Q: Which surface of the target does this minibinder cover?

A: It covers a patch of strand, helix and loop on the transcription elongation factor GreA from Pseudomonas putida, where hydrophobic side chains lie beside positively charged ones.

Q: Here is the target: MSITKYPMTVQGARALEEEHLFLSKTERPRLSQAIGEARELGDLKENAEYHAAREEQGMVEARIRDIEGRLQNSVVIDVTTIPHTGKVIFGTTVVLANTETDEEVTYQIVGEDEADVKQGKLSSGAPIARAIIGKEEGDTVVVKTPSGTVEYEIVEVKHI

And here is the 67-residue starting binder: GPETFEERARRVFAEAHEAGEIQIAYVELLPMQVEYEEENGLDEEEAEAFWREVEELVEEIVRELEQ

This is the structural model for those sequences.
């Protein structure tokens, strides 16, 4: 058994715990009941409903195991308990300004499993994250992307 | 001589563990990794391999501390 610890935000851990609770306390019992009812019908309709419920049950149980594994292998980081020095660290929310256009974007540095660029959650391994981790408010960084090179100023680092 | 990456990682984790604040070691580790990659000029493939080496190193360190 590997005990691998990866960082996870408080928000990410809470989201997984809430999903786990919903799956285990609501979906699992619902599917158990649906499976039982489908078996009691004893006709062609029962067969289709039974197989659909069994398939969904399998997906729910697989997701529960996946969540449990992720929570067990992570360390939860609460940046609100870490002194604010202006440095970009895991879990901080960073406002970046494109130095050519002055457009601002905001990203939270999160674990890979929490990443969702469209929601402003940037994996710590992503190119933008690698360029800004360890840097401070006021620093300028250059990010090479497939679409070209972009220069950002780190406008603000927030512990939220 | 100067600390190697491994020596620094072991010290940082040991100190955080002793203080009961292991999360601080993980916070410090990421800037250390990025700094190492920049100082050594690692390309994407080399950085990815280094990441896996660090993951294995952290597993070893944590296992030893929890014994």
């Amino acid at each position: 058994m590997s005990i691998t610890k990866y960082p996870m935000t408080v928000q990410g851990a809470r989201a997984l715990e809430e999903e786990h609770l919903f799956l285990s306390k609501t979906e699992r019992p619902r599917l158990s009941q649906a499976i039982g009812e489908a078996r009691e019908l004893g006709d062609l309709k029962e067969n289709a409903e039974y197989h659909a419920a069994r398939e969904e049950q399998g997906m729910v149980e697989a997701r529960i195991r996946d969540i449990e594994g992720r929570l067990q292998n992570s360390v939860v980081i609460d940046v609100t308990t870490i002194p604010h020095t202006g440095k970009v660290i895991f879990g901080t929310t960073v406002v970046l300004a494109n130095t050519e256009t002055d457009e601002e974007v905001t990203y939270q540095i999160v674990g890979e499993d929490e990443a969702d660029v469209k929601q402003g959650k940037l994996s710590s391994g992503a190119p933008i994250a690698r360029a800004i981790i360890g840097k401070e408010e006021g620093d300028t960084v250059v990010v090479k992307t497939p679409s070209g090179t972009v220069e950002y100023e780190i406008v603000e680092v927030k512990h939220i | 001589g100067p600390e190697t990456f491994e020596e620094r990682a072991r010290r940082v984790f040991a100190e955080a563990h002793e203080a009961g604040e292991i999360q601080i070691a993980y916070v410090e580790l990421l800037p250390m990794q990025v700094e190492y990659e920049e100082e050594n000029g690692l390309d994407e493939e080399e950085a990815e391999a280094f990441w896996r080496e660090v993951e294995e190193l952290v597993e070893e360190i944590v296992r030893e501390l929890e014994q």

How do they meet?

A: The binder's second helix lays Ile24, Tyr26, Val27, Leu30, Pro31 and Val34 across the patch, while its Glu37 and Glu38 form salt bridges with target Arg130 and Lys135. Its third helix adds Trp51, Glu55 and Glu59. All structures and outcomes here, however plausible, are computed rather than measured.

Q: In the first round, would Tyr26→Glu/Pro31→Ser/Glu38→Gln/Val62→Glu leave it binding any differently?

A: Yes, far more weakly in the prediction, so the start remains the working design. Tyr26 had rested on target Lys5 and Val75, Pro31 on target Lys87, Ile133 and Gly134. No reliable pose emerges, but losing nonpolar surface and the Glu38 charge together may be responsible.

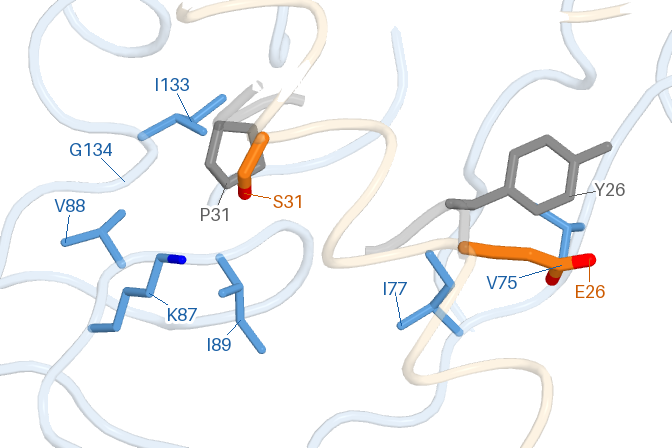
Pro31→Ser and Tyr26→Glu near target Val75, Lys87 and Ile133, with old side chains gray, new ones orange and target residues blue. Dashes in these pictures mark polar contacts in a single prediction; the text counts only contacts that most of the models share.

Q: How does Val34→Thr/Glu55→Gly fare against the target?

A: It is predicted to fare better and becomes the working design. Thr34 keeps valine's packing against target Arg130 and Ile133, and its hydroxyl adds a hydrogen bond to the Ile133 backbone. Gly55 gives up contact with target Tyr6. The new bond is a plausible cause, though neither mutation is tested alone.

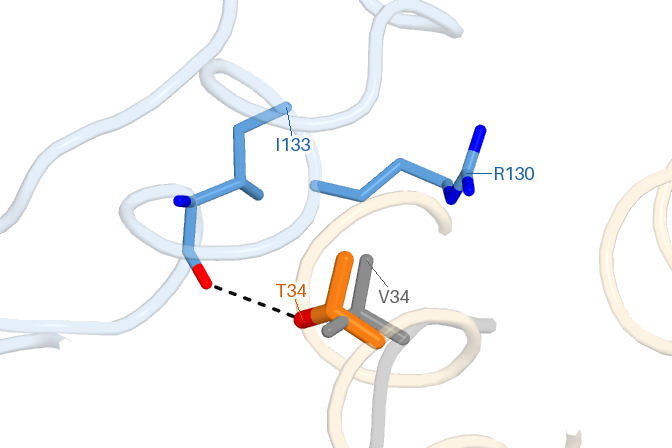
Val34→Thr beside target Arg130 and Ile133.

Q: Is binding preserved, improved or reduced following Gln23→Pro/Pro31→Ile/Trp51→Tyr?

A: Improved, as modelled, and all three carry forward. Position 23 moves from target Ile77 to Val75, Ile31 touches only target Gly134, and Tyr51 keeps only target Arg130. These sparser contacts don't explain the gain. Moving proline from mid-helix toward the helix's start may help, since it disrupts less there.

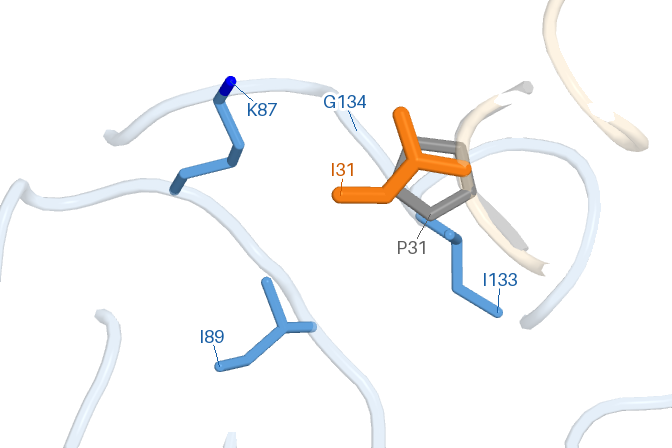
Pro31→Ile near target Lys87, Ile89, Ile133 and Gly134.

Q: Is Ile24→Phe/Tyr26→Asp/Leu30→Ile a neutral change?

A: No, it is predicted to be highly detrimental. Ile24 had met target Ile82, and Leu30 target Phe90 and Ile133; now the binder's placement is uncertain. Reshaping both while replacing the ring at 26 with a short acid probably spoils the hydrophobic fit.

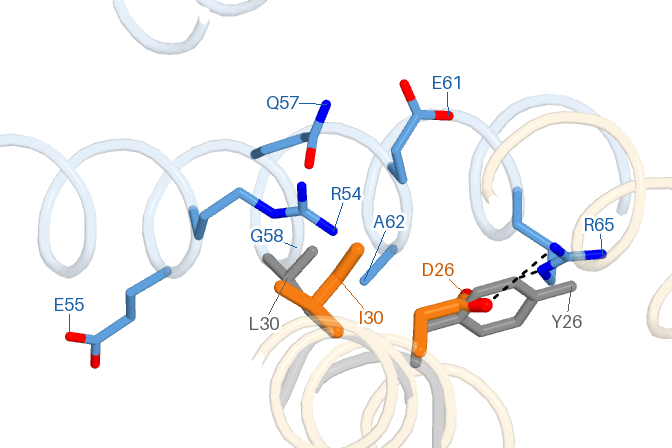
Leu30→Ile and Tyr26→Asp, with the old binder overlaid on the new pose, near target Arg54, Glu61 and Arg65.

Q: Would Tyr26→Glu/Val27→Phe strengthen the grip?

A: No, the computed grip weakens greatly, with no trustworthy pose. Val27 had fitted against target Ile77 and Ile89, where phenylalanine may be too bulky. An acid at 26 again accompanies a large loss, though never as the sole mutation.

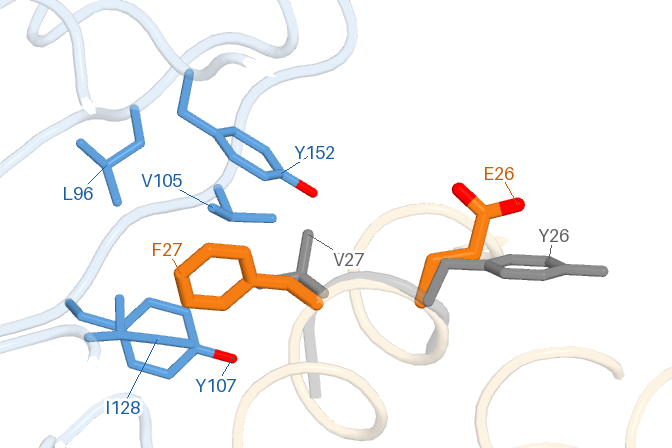
Val27→Phe and Tyr26→Glu, with the old binder overlaid on the new pose, near target Leu96, Tyr107 and Tyr152.

Q: With Arg52→Ala/Glu59→Asp, would you call the binder stronger or weaker?

A: Neither; it is predicted to be comparable, and the working design stays. Asp59 keeps a hydrogen bond to target Thr4 and adds bonds to the backbone there and at Ile3, while Ala52 grazes target Ser2. Binder Leu30 loses target Ile133, perhaps offsetting this.

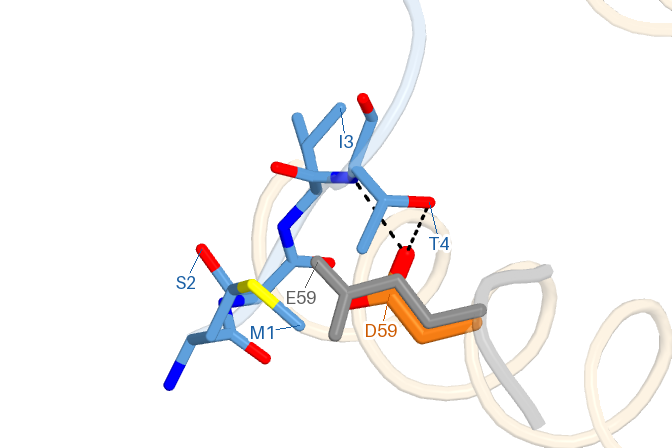
Glu59→Asp beside target Met1, Ser2, Ile3 and Thr4.

Q: Would Tyr26→Phe/Thr34→Ile make it bind any differently?

A: Yes, much more weakly, by prediction. Phe26 still meets target Lys5 and Val75, but Ile34 has no hydroxyl for the target Ile133 backbone, and binder Glu44 loses its salt bridge to target Arg130. That points toward position 34.

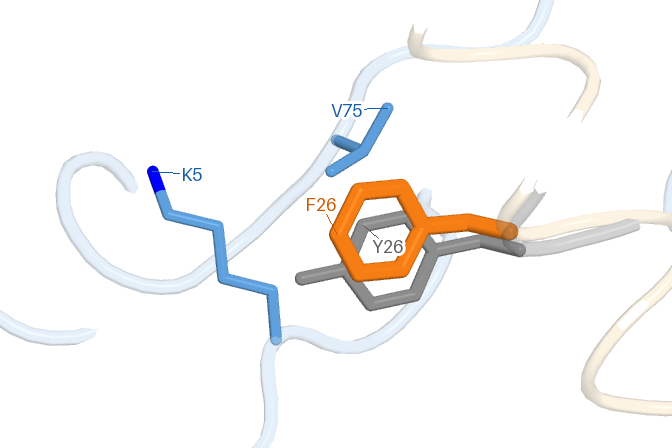
Tyr26→Phe beside target Lys5 and Val75.

Q: How does Thr34→Pro/Glu59→Ala compare with the working design?

A: It fares far worse in the model. Pro34 touches target Ile133 but loses the hydrogen bond and target Arg130, as binder Glu44 and Tyr51 also leave that arginine. Ala59 trades target Thr4 for Ile3. A proline within the helix probably distorts it.

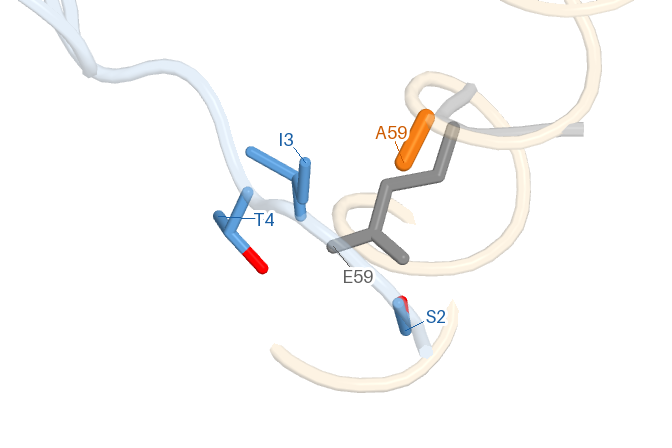
Glu59→Ala beside target Ser2, Ile3 and Thr4.

Q: Does Tyr26→Phe/Tyr51→Arg preserve, improve or reduce binding?

A: Predicted binding is sharply reduced. Phe26 keeps its contacts, but Arg51 puts a positive charge beside target Arg130. Binder Glu37 loses its salt bridge there, and Thr34 its hydrogen bond, consistent with repulsion unsettling the area.

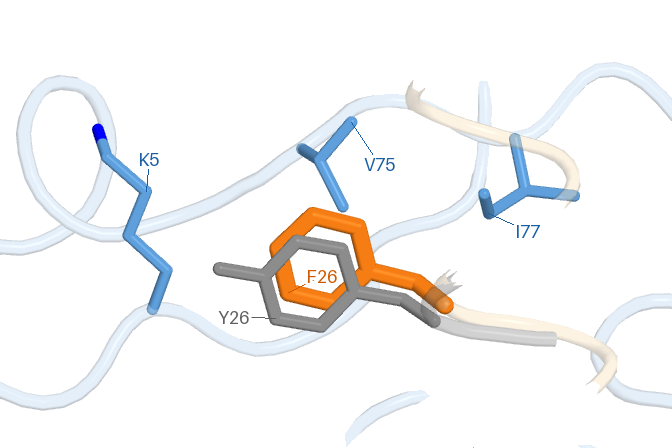
Tyr26→Phe near target Lys5, Val75 and Ile77.

Q: Is Tyr26→Phe/Asn40→His/Glu59→Ala neutral for binding?

A: Yes, neutral as computed, and it isn't adopted. Phe26 packs as tyrosine does, position 40 has no lasting contact either way, and Ala59 drops the bond to target Thr4, only brushing Ile3. Tolerance of Phe26 and Ala59 suggests that the preceding losses come from Ile34, Pro34 and Arg51.

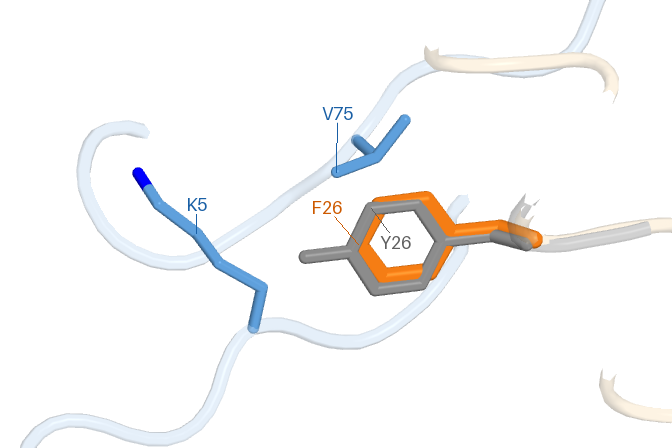
Tyr26→Phe with target Lys5 and Val75.

Q: Would Tyr51→Gln/Glu59→His tighten the hold?

A: No, it is expected to weaken it. Gln51 leaves target Arg130, and His59 just skims target Ile3. The binder's Glu37 salt bridge and Thr34 hydrogen bond vanish again, so the ring at 51 may support its neighbors.

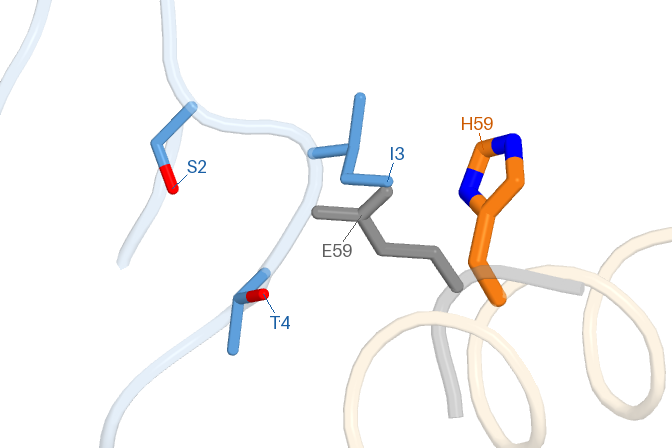
Glu59→His beside target Ser2, Ile3 and Thr4.

Q: Would Pro23→Tyr/Ile31→Val/Glu59→Phe/Arg63→Thr give a stronger or weaker binder?

A: Neither; the prediction is comparable, so nothing carries forward. Tyr23 leaves target Val75 for Ile77 and Ile82 and hydrogen-bonds to Thr81, but binder Ile24 loses its own Ile82 contact. Val31 retains target Gly134, Phe59 shifts to target Met1 and Ser2, and position 63 stays clear. Contacts seem mostly to be exchanged.

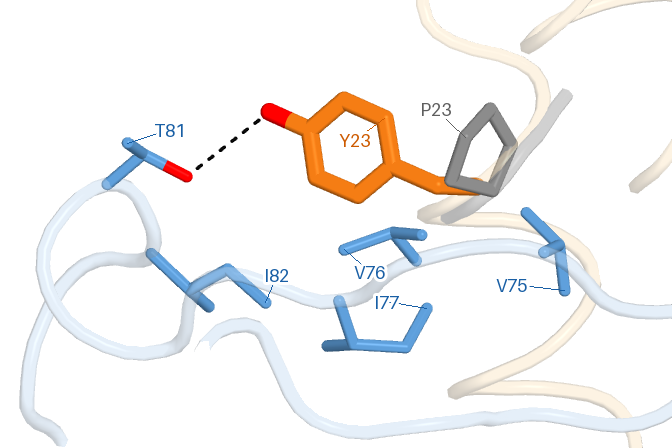
Pro23→Tyr near target Val75, Ile77, Thr81 and Ile82.

Q: Would Thr34→Pro/Asn40→His/Tyr51→Trp/Glu59→Ala alter binding?

A: Yes, modelled binding is far weaker, with no dependable pose. Pro34, which removes the hydroxyl that bonded to target Ile133, is the likeliest cause: His40 and Ala59 are tolerated together, and Trp51 is present in the starting binder.

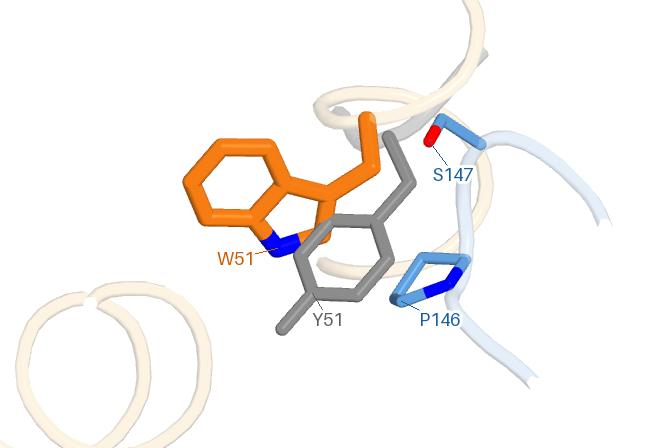
Tyr51→Trp, with the old binder overlaid on the new pose, near target Pro146 and Ser147.

Q: How does Tyr26→Phe/Ala47→Val/Arg52→Ala/Val54→Thr fare?

A: Better, by prediction, and it becomes the working design. Val47, on the third helix, reaches target Arg130 where alanine did not, and binder Glu37 now packs there too. Phe26 keeps the same partners, while positions 52 and 54 stay off the target. Fuller packing around the arginine may help, but this round isolates nothing.

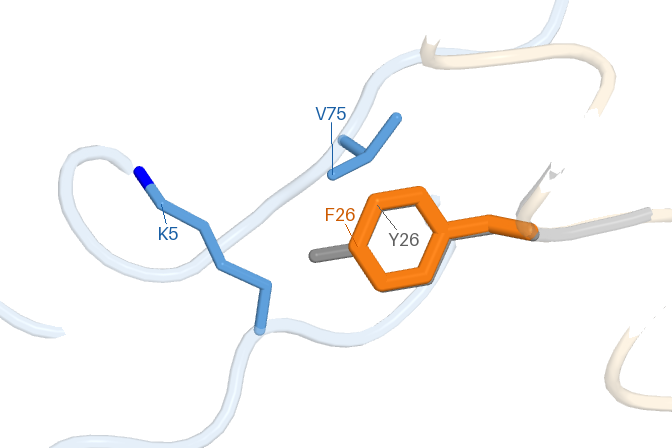
Tyr26→Phe next to target Lys5 and Val75.

Q: Is binding preserved, improved or reduced after Glu21→Asn/Ile24→Glu/Phe26→Tyr/Val47→Ala?

A: Preserved in the model, and the working design stands. Asn21, in a loop, makes no lasting contact, Glu24 still meets target Ile82, and Tyr26 packs like phenylalanine. Ala47 loses target Arg130 while binder Glu59 gains target Lys5. This cautions against crediting Val47 alone for the previous gain.

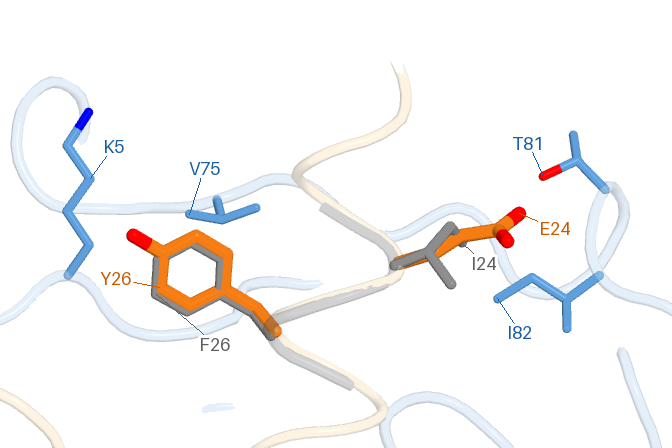
Phe26→Tyr and Ile24→Glu near target Lys5, Val75, Thr81 and Ile82.

Q: Is Phe26→Tyr/Ala49→Glu/Gly55→Glu a neutral change?

A: Yes, it is predicted neutral and isn't kept. Tyr26 holds the same contacts, Glu49 stays off the target, and Glu55 regains its hydrogen bond to target Tyr6 and touches Thr4. That suggests Thr34 mattered more than Gly55 when they arrived together.

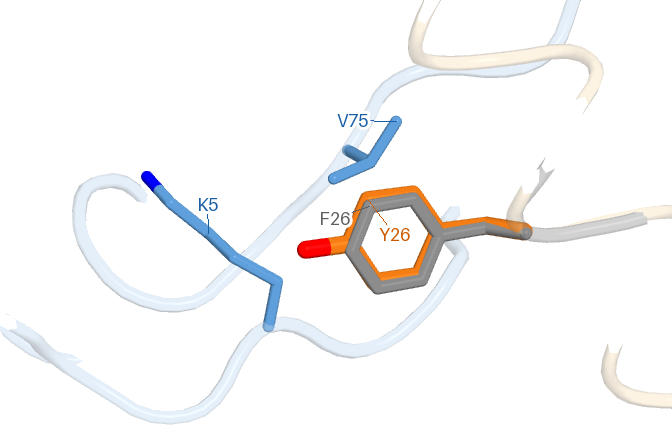
Phe26→Tyr beside target Lys5 and Val75.

Q: Would Phe26→Ile/Glu37→Trp strengthen the grip?

A: No, the predicted grip weakens, and the pose shifts. Ile26 keeps target Val75 but exchanges Lys5 for Pro7 and Ile77. Trp37 lies against target Arg130 without a salt bridge, and binder Glu48 replaces Glu44 as a partner for that charge. Either the lost ring or the lost acid could be responsible.

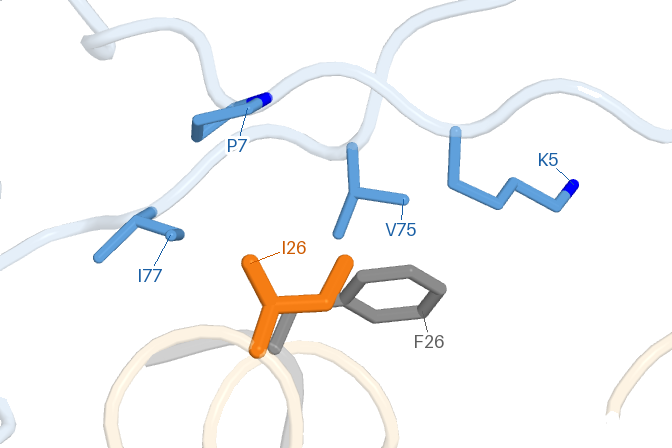
Phe26→Ile near target Lys5, Pro7, Val75 and Ile77.

Q: Which design comes out best overall?

A: The one from round fourteen, predicted to bind far better than the start. It carries Gln23→Pro/Tyr26→Phe/Pro31→Ile/Val34→Thr/Ala47→Val/Trp51→Tyr/Arg52→Ala/Val54→Thr/Glu55→Gly.

Its sequence is: GPETFEERARRVFAEAHEAGEIPIAFVELLIMQTEYEEENGLDEEEVEAFYAETGELVEEIVRELEQ

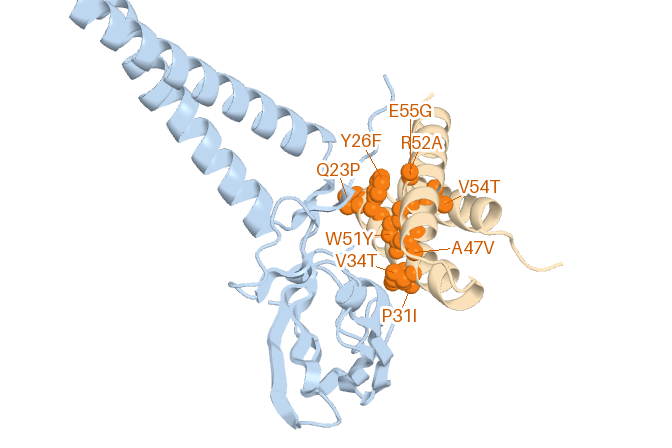
The whole final complex, with the target pale blue, the binder pale orange and side chains that differ from the start as orange spheres.

Q: What does this target want from a binder?

A: The predictions favor a hydrophobic face on the second helix: phenylalanine or tyrosine at 26 against target Lys5 and Val75, Val27 against target Ile77 and Ile89, and Leu30 against target Phe90 and Ile133. At 34 they favor threonine, which can hydrogen-bond to the target backbone, although that bond isn't seen in every model, including the final one.

They also favor surrounding target Arg130 with the binder's acidic Glu37 and Glu44 and an aromatic ring at 51, with Glu38 facing target Lys135. Binder positions 23, 24, 55 and 59 are more forgiving, and extra contacts with the target's N-terminal tail bring no clear benefit. Judging from combined mutations, the predictions disfavor an acid at 26, proline or isoleucine at 34, arginine or glutamine at 51, and possibly extra bulk at 27 or loss of the acid at 37.